Researcher: The target is a DUF2505 domain-containing protein from Tetrasphaera: MRITESADLAGTPDEVFALRATEAFQDEKCLRTSPREHTVAVDEQGERTILRTTRAMPTHNLPDAARSMVGDELILDEVQDWGPPAADGSRRAQVTIKVHGAPISLAGTLKVYPTADGSHQALEADLKAKVPFIGGKIEKAAAPAISHGFDLEAEIINDWLAAGR

The starting antibody Fv, numbered sequentially along each chain, is: VH: QVQLVQSGAEVKKPGASVKVSCKAFGYTFTDHIIHWVRQAPGQGLEWVGWIYIGDGDTNYAQKFQGRVTMTRDTSISTAYMELSRLRSDDTAVYYCARSFFLLSRLDIWGQGTMVTVSS VL: DIQMTQSPSSVSASVGDRVTIACRASESIRIDVNWYQQRPGKAPQLLIYAASFLQSGVPSRFSGSGSGTDFTLTINSLQPEDFATYYCQQSDDLPLTFGGGTKLEIK

In silico complex, binder last:
Amino acid sequence: MRITESADLAGTPDEVFALRATEAFQDEKCLRTSPREHTVAVDEQGERTILRTTRAMPTHNLPDAARSMVGDELILDEVQDWGPPAADGSRRAQVTIKVHGAPISLAGTLKVYPTADGSHQALEADLKAKVPFIGGKIEKAAAPAISHGFDLEAEIINDWLAAGR
Amino acid sequence: QVQLVQSGAEVKKPGASVKVSCKAFGYTFTDHIIHWVRQAPGQGLEWVGWIYIGDGDTNYAQKFQGRVTMTRDTSISTAYMELSRLRSDDTAVYYCARSFFLLSRLDIWGQGTMVTVSS
Amino acid sequence: DIQMTQSPSSVSASVGDRVTIACRASESIRIDVNWYQQRPGKAPQLLIYAASFLQSGVPSRFSGSGSGTDFTLTINSLQPEDFATYYCQQSDDLPLTFGGGTKLEIK
């Protein structure tokens, strides 16, 4: 299932990256989803910056289709692999999200490019549930969570920019 | 504009049933959970249950199990709560409220529906 | 069921005051607490989620803190519109449960 999302950001691509690529930012991103447990890591590897988060989420608000796949605990691994600034000032990351113990994953590209008023962030990704006959139903049930997570991350970026952080 | 608009006040006798509606505007109705929360006059808030609009899955507080039915009609973006075998202590304002799945916070509330059960 | 105990049940205060409202969970819920404001005759409105994060559009004079079992809502420099009833709510497990409420009245 194809997922596309976009948001306007109140800072340049460099300003946005400086905020996002911190443990403090990644920590707040996780905490705003009320996880039972979470971890964050920011790893610099040459010109690349790897942002890793893991969240253990309560399952009581999951619909039955999703809950039957994950059981009592939903564990999400997210990786954003950010490259250096491009010549036009844009930045891009390869993004993956994986669900522990379930054949559900998202893979795609997150791009931040300059605009007159700051920057524009765009997600283009494929959500796949590799379950015969019902994978499409699972993808449709999970897609709103992916879209909401993107919107929340953009909101936090704009909140931090407004606060001068 | 995101909002939830509920049906009007109801007066019922003990033993009757009531069905309250909650119409959603300004968002993708099938992506969310609708909770029902009630408030007796002068009292606090009590969770009744939720319905996932996407597939109609429900979860009810044990206190209401067997007396409450939550449904939806996705063609008109409307959720319903039906409470049967009404008692005088079911007199309350009944609210519908939205949450995202995975997120257990009630970010948008309907205006409430007063249900009065009197003999 | 997770019980939420709010205190005080009511408080009288003046415009400009700082007020703190406490909420305690019967077991650890880490940060899975939301706070709501209910003005007389109105539906509740979400103020704070995940113990400490302001909902969009909520004034910065509101703040939340705590983790585990003990949580607080603080209102800095009370305004006339802040005289209302406040509820905490846990969402760590079902059934969702609310505190008994704290009525904030003008002195």

Modeller: All structures and changes in binding discussed here are computed predictions, not laboratory measurements.

Researcher: What does the first step, heavy S104L in CDR-H3, do?

Modeller: Heavy Ser104 hydrogen-bonds to the target's loop residues His60 and Asn61. With leucine, predicted affinity is much lower, so the starting sequence remains the working design. The variant has no reliable modelled pose, but leucine's side chain cannot form those bonds and may be too bulky.

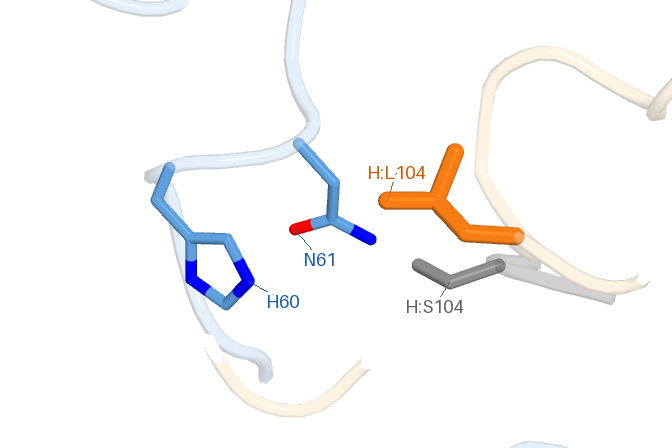
Heavy S104L beside target His60 and Asn61, with the old side chain in gray, the new one in orange and target residues in blue. Throughout, dashed lines are the polar contacts of just the one model drawn; only those that persist from model to model count as bonds in the text.

Researcher: What about light D32Y, in CDR-L1?

Modeller: Light Asp32 only grazes target Ser34 and Pro58. Tyrosine comes out far behind in the prediction and is dropped. Its placement is too uncertain to read contacts from, though a large ring may simply lack room here.

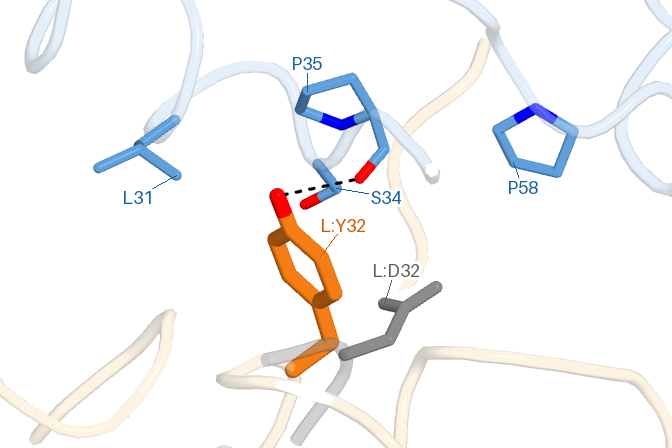
Light D32Y with target Leu31, Ser34, Pro35 and Pro58.

Researcher: How does heavy S104Q fare?

Modeller: This again replaces the serine bonded to target His60 and Asn61. It is expected to reduce affinity sharply, and serine stays. Glutamine lies against both residues but hydrogen-bonds only to His60. Taken with leucine, this suggests that the site needs a side chain that is small as well as polar.

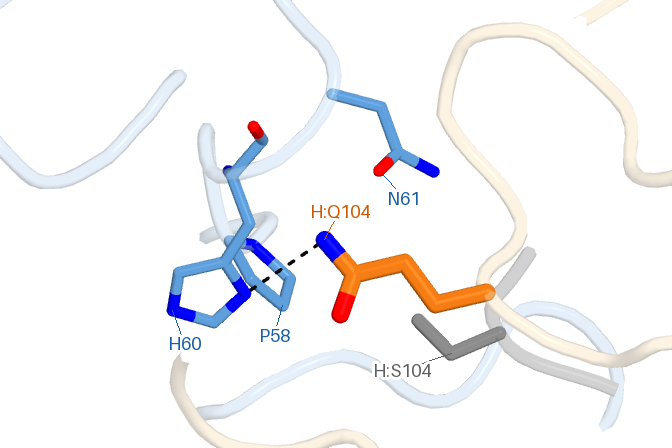
Heavy S104Q with target Pro58, His60 and Asn61.

Researcher: And heavy F101S, in the same loop?

Modeller: Heavy Phe101 rests against target Leu62, Pro63 and Ala141. Predicted affinity is far lower with serine, so the mutation is discarded. No dependable pose emerges, but serine is probably too small and polar to cover that nonpolar patch.

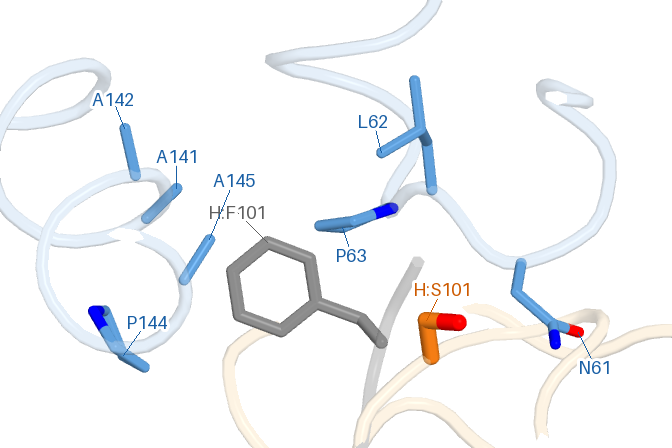
Heavy F101S, laid onto the earlier design's pose, with target residues including Leu62, Pro63 and Ala141.

Researcher: What happens with light D92Y, in CDR-L3?

Modeller: Light Asp92 forms a salt bridge with target Arg36, plus backbone hydrogen bonds to Arg36 and His60. Tyrosine comes out ahead in the prediction and joins the working design. It keeps the backbone bond to Arg36 and packs against that residue, while the salt bridge goes, as do the backbone bonds to His60 from this position and light Ser91. An aromatic ring suits arginine's long, flat-ended side chain, and that contact may outweigh the losses.

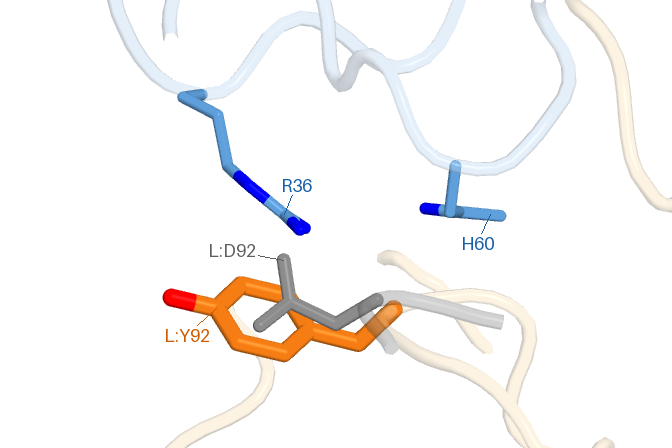
Light D92Y with target Arg36 and His60.

Researcher: What does light F53Y do in CDR-L2?

Modeller: Light Phe53 sits against Glu28, Leu31 and Arg32 on a target helix. Predicted affinity is lower with tyrosine, so phenylalanine is retained. The new ring touches the same residues, so the contacts do not explain the drop. One possibility is that the hydroxyl sheds water without gaining a bonding partner.

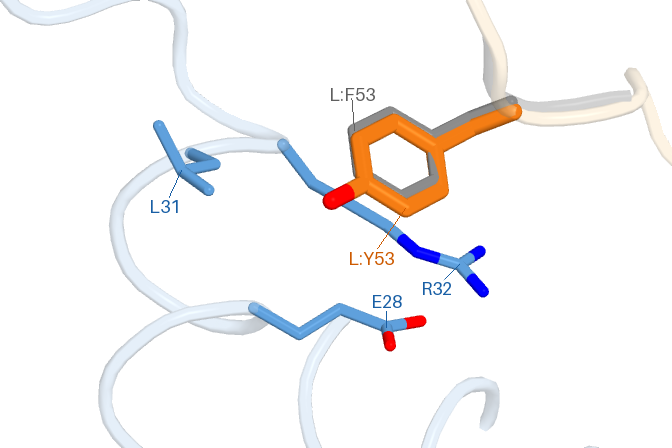
Light F53Y with target Glu28, Leu31 and Arg32.

Researcher: How about heavy Y52I, in CDR-H2?

Modeller: Heavy Tyr52 leans on target Pro63. The mutation is expected to enhance affinity and is carried forward. Isoleucine keeps that contact, while heavy Trp50 gains a hydrogen bond to target Asn61 and heavy Asp55 now reaches Pro63. Removing the large ring plausibly lets its neighbours settle closer to the target loop.

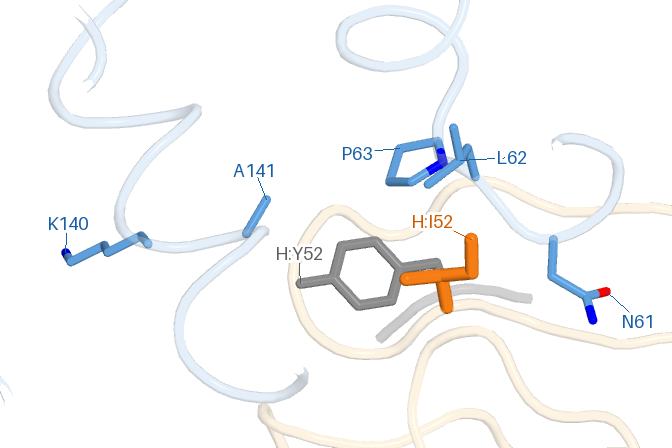
Heavy Y52I with target Asn61, Leu62, Pro63, Lys140 and Ala141.

Researcher: Back in CDR-H3, what comes of heavy L102T?

Modeller: In the working design, heavy Leu102 contacts target Leu62. Threonine comes out behind in the prediction and is not kept. It loses that packing and makes a backbone hydrogen bond to target Asn61. Elsewhere, heavy Phe101 meets target Ala145, and heavy Arg105 bonds to target Ser34. These additions apparently do not repay the loss of hydrophobic contact between the leucines.

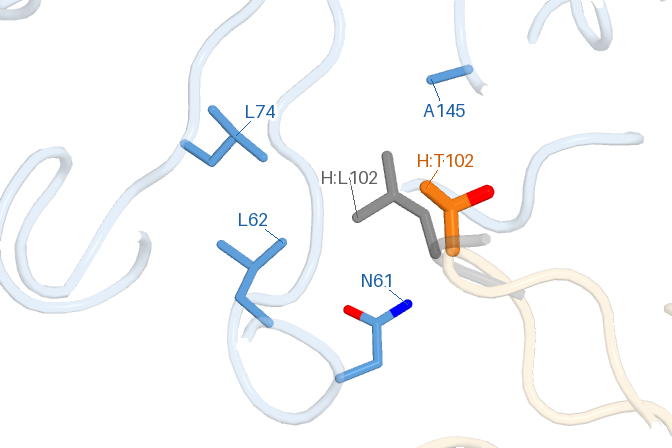
Heavy L102T with target Asn61, Leu62, Leu74 and Ala145.

Researcher: And heavy D31I, in CDR-H1?

Modeller: Heavy Asp31 lies against target Pro144. Isoleucine is expected to reduce affinity, so aspartate stays. The proline contact persists, leaving no clear structural explanation. The position may be exposed enough to water to prefer a polar residue.

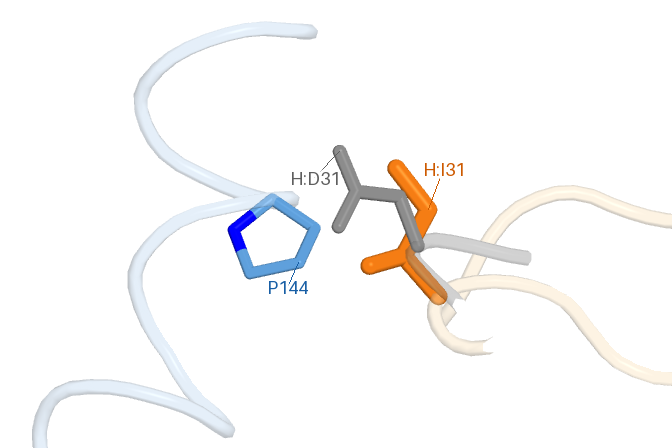
Heavy D31I with target Pro144.

Researcher: What is the effect of heavy F100Y?

Modeller: Heavy Phe100, in CDR-H3, packs against His148 on a target helix. Predicted affinity is essentially unchanged, and the working design keeps phenylalanine. Tyrosine meets the same histidine, which suggests that the ring supplies the contact and the hydroxyl is merely tolerated.

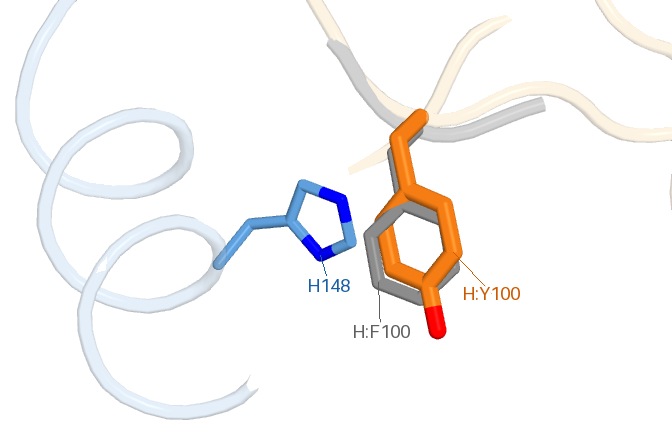
Heavy F100Y with target His148.

Researcher: Returning to CDR-H2, how does heavy I52Q compare?

Modeller: Heavy Ile52 touches target Pro63. Glutamine comes out about level in the prediction, so isoleucine remains. The new side chain still meets Pro63 and adds a hydrogen bond to the backbone of target Asn61. Heavy Phe100 gains contact with target Pro144 and Ala145, while heavy Phe101 trades Pro63 for Ala145. These shifts may cancel out. With isoleucine and glutamine doing similarly, being less bulky than tyrosine seems to matter more here than polarity.

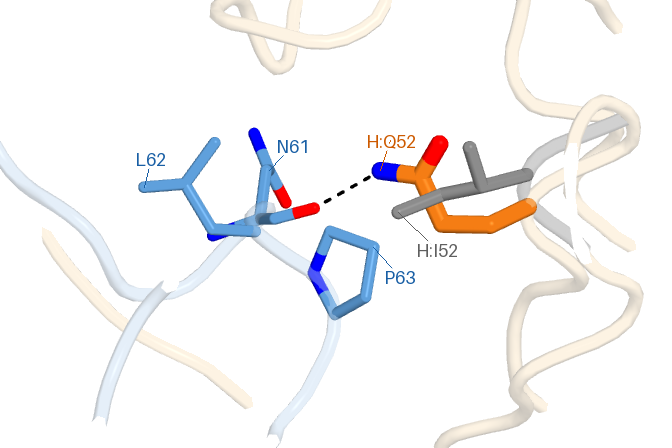
Heavy I52Q with target Asn61, Leu62 and Pro63.

Researcher: What about light A50K, in CDR-L2?

Modeller: Light Ala50 just brushes target Leu31 and Ser34. With lysine, predicted affinity is much lower, and alanine is kept. The complex cannot be modelled with confidence. A long, positive side chain might crowd the interface or be repelled by nearby target Arg32.

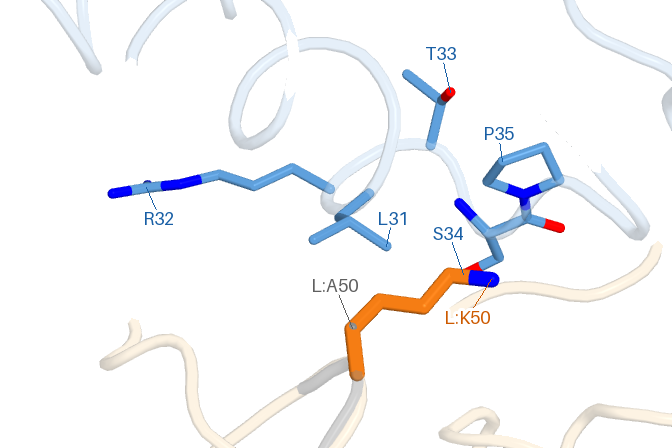
Light A50K, laid onto the earlier design's pose, with target Leu31 through Pro35.

Researcher: How does heavy L102R turn out?

Modeller: This step replaces the leucine resting on target Leu62. Arginine comes out far behind in the prediction and is set aside. There is no trustworthy pose to inspect, but both it and threonine point to a preference for a hydrophobic side chain. Burying a bulky, charged group would probably add a further cost.

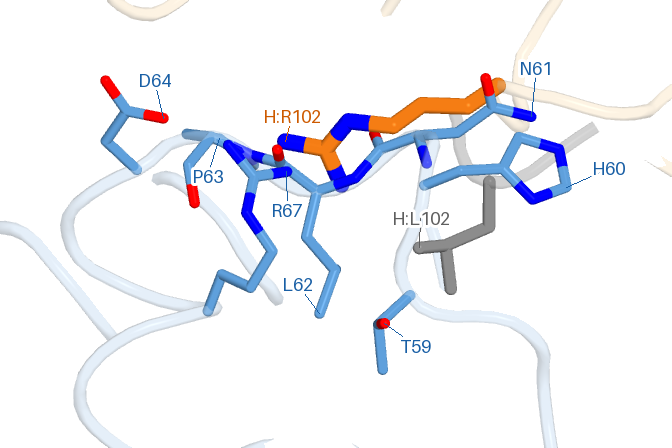
Heavy L102R, laid onto the earlier design's pose, with target Thr59 through Asp64 and Arg67.

Researcher: And light D32S?

Modeller: In the current working design, light Asp32 forms a salt bridge with target Arg36. Predicted affinity is higher with serine, and the mutation is adopted. Serine makes only glancing contact with target Ser34. Light Arg30 gains a hydrogen bond to target His38 and loses one to the Arg36 backbone, and heavy Asp57 loses contact with target Pro63. The contacts give no clear cause. Given the tyrosine result, a small, neutral residue may simply fit most easily here.

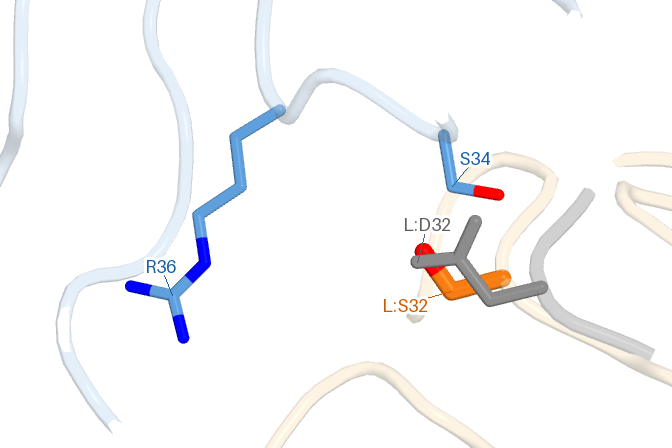
Light D32S with target Ser34 and Arg36.

Researcher: Which design is best overall?

Modeller: The one carrying heavy Y52I and light D32S+D92Y. Its interface is confidently modelled, and its predicted affinity is much higher than that of the starting design: VH: QVQLVQSGAEVKKPGASVKVSCKAFGYTFTDHIIHWVRQAPGQGLEWVGWIIIGDGDTNYAQKFQGRVTMTRDTSISTAYMELSRLRSDDTAVYYCARSFFLLSRLDIWGQGTMVTVSS VL: DIQMTQSPSSVSASVGDRVTIACRASESIRISVNWYQQRPGKAPQLLIYAASFLQSGVPSRFSGSGSGTDFTLTINSLQPEDFATYYCQQSYDLPLTFGGGTKLEIK

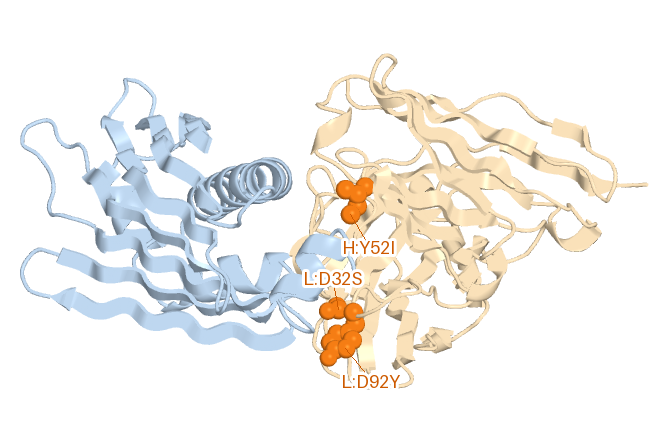
The whole final complex, with the target in pale blue, the binder in pale orange and side chains that differ from the start as orange spheres.

Researcher: What does this target want from a binder?

Modeller: The predictions favor a close fit around the target loop from His60 to Pro63. Small, polar heavy Ser104 bonds to His60 and Asn61, while hydrophobic heavy Phe101 and Leu102 cover Leu62, Pro63 and nearby Leu74. At heavy position 52, isoleucine or glutamine is preferred to tyrosine, perhaps because it lets heavy Trp50 bond to Asn61.

Around that core, they favor aromatic rings: light Tyr92 on target Arg36, light Phe53 on the target helix bearing Leu31 and Arg32, and either phenylalanine or tyrosine at heavy position 100 on target His148. Light positions 32 and 50 do best with small residues, serine and alanine respectively, so sparse contact need not mean spare room.

The predictions argue against enlarging heavy Ser104, putting polar or charged residues at heavy positions 101 and 102, and adding bulk at light positions 32 and 50. They also disfavor tyrosine at light position 53 and isoleucine at heavy position 31.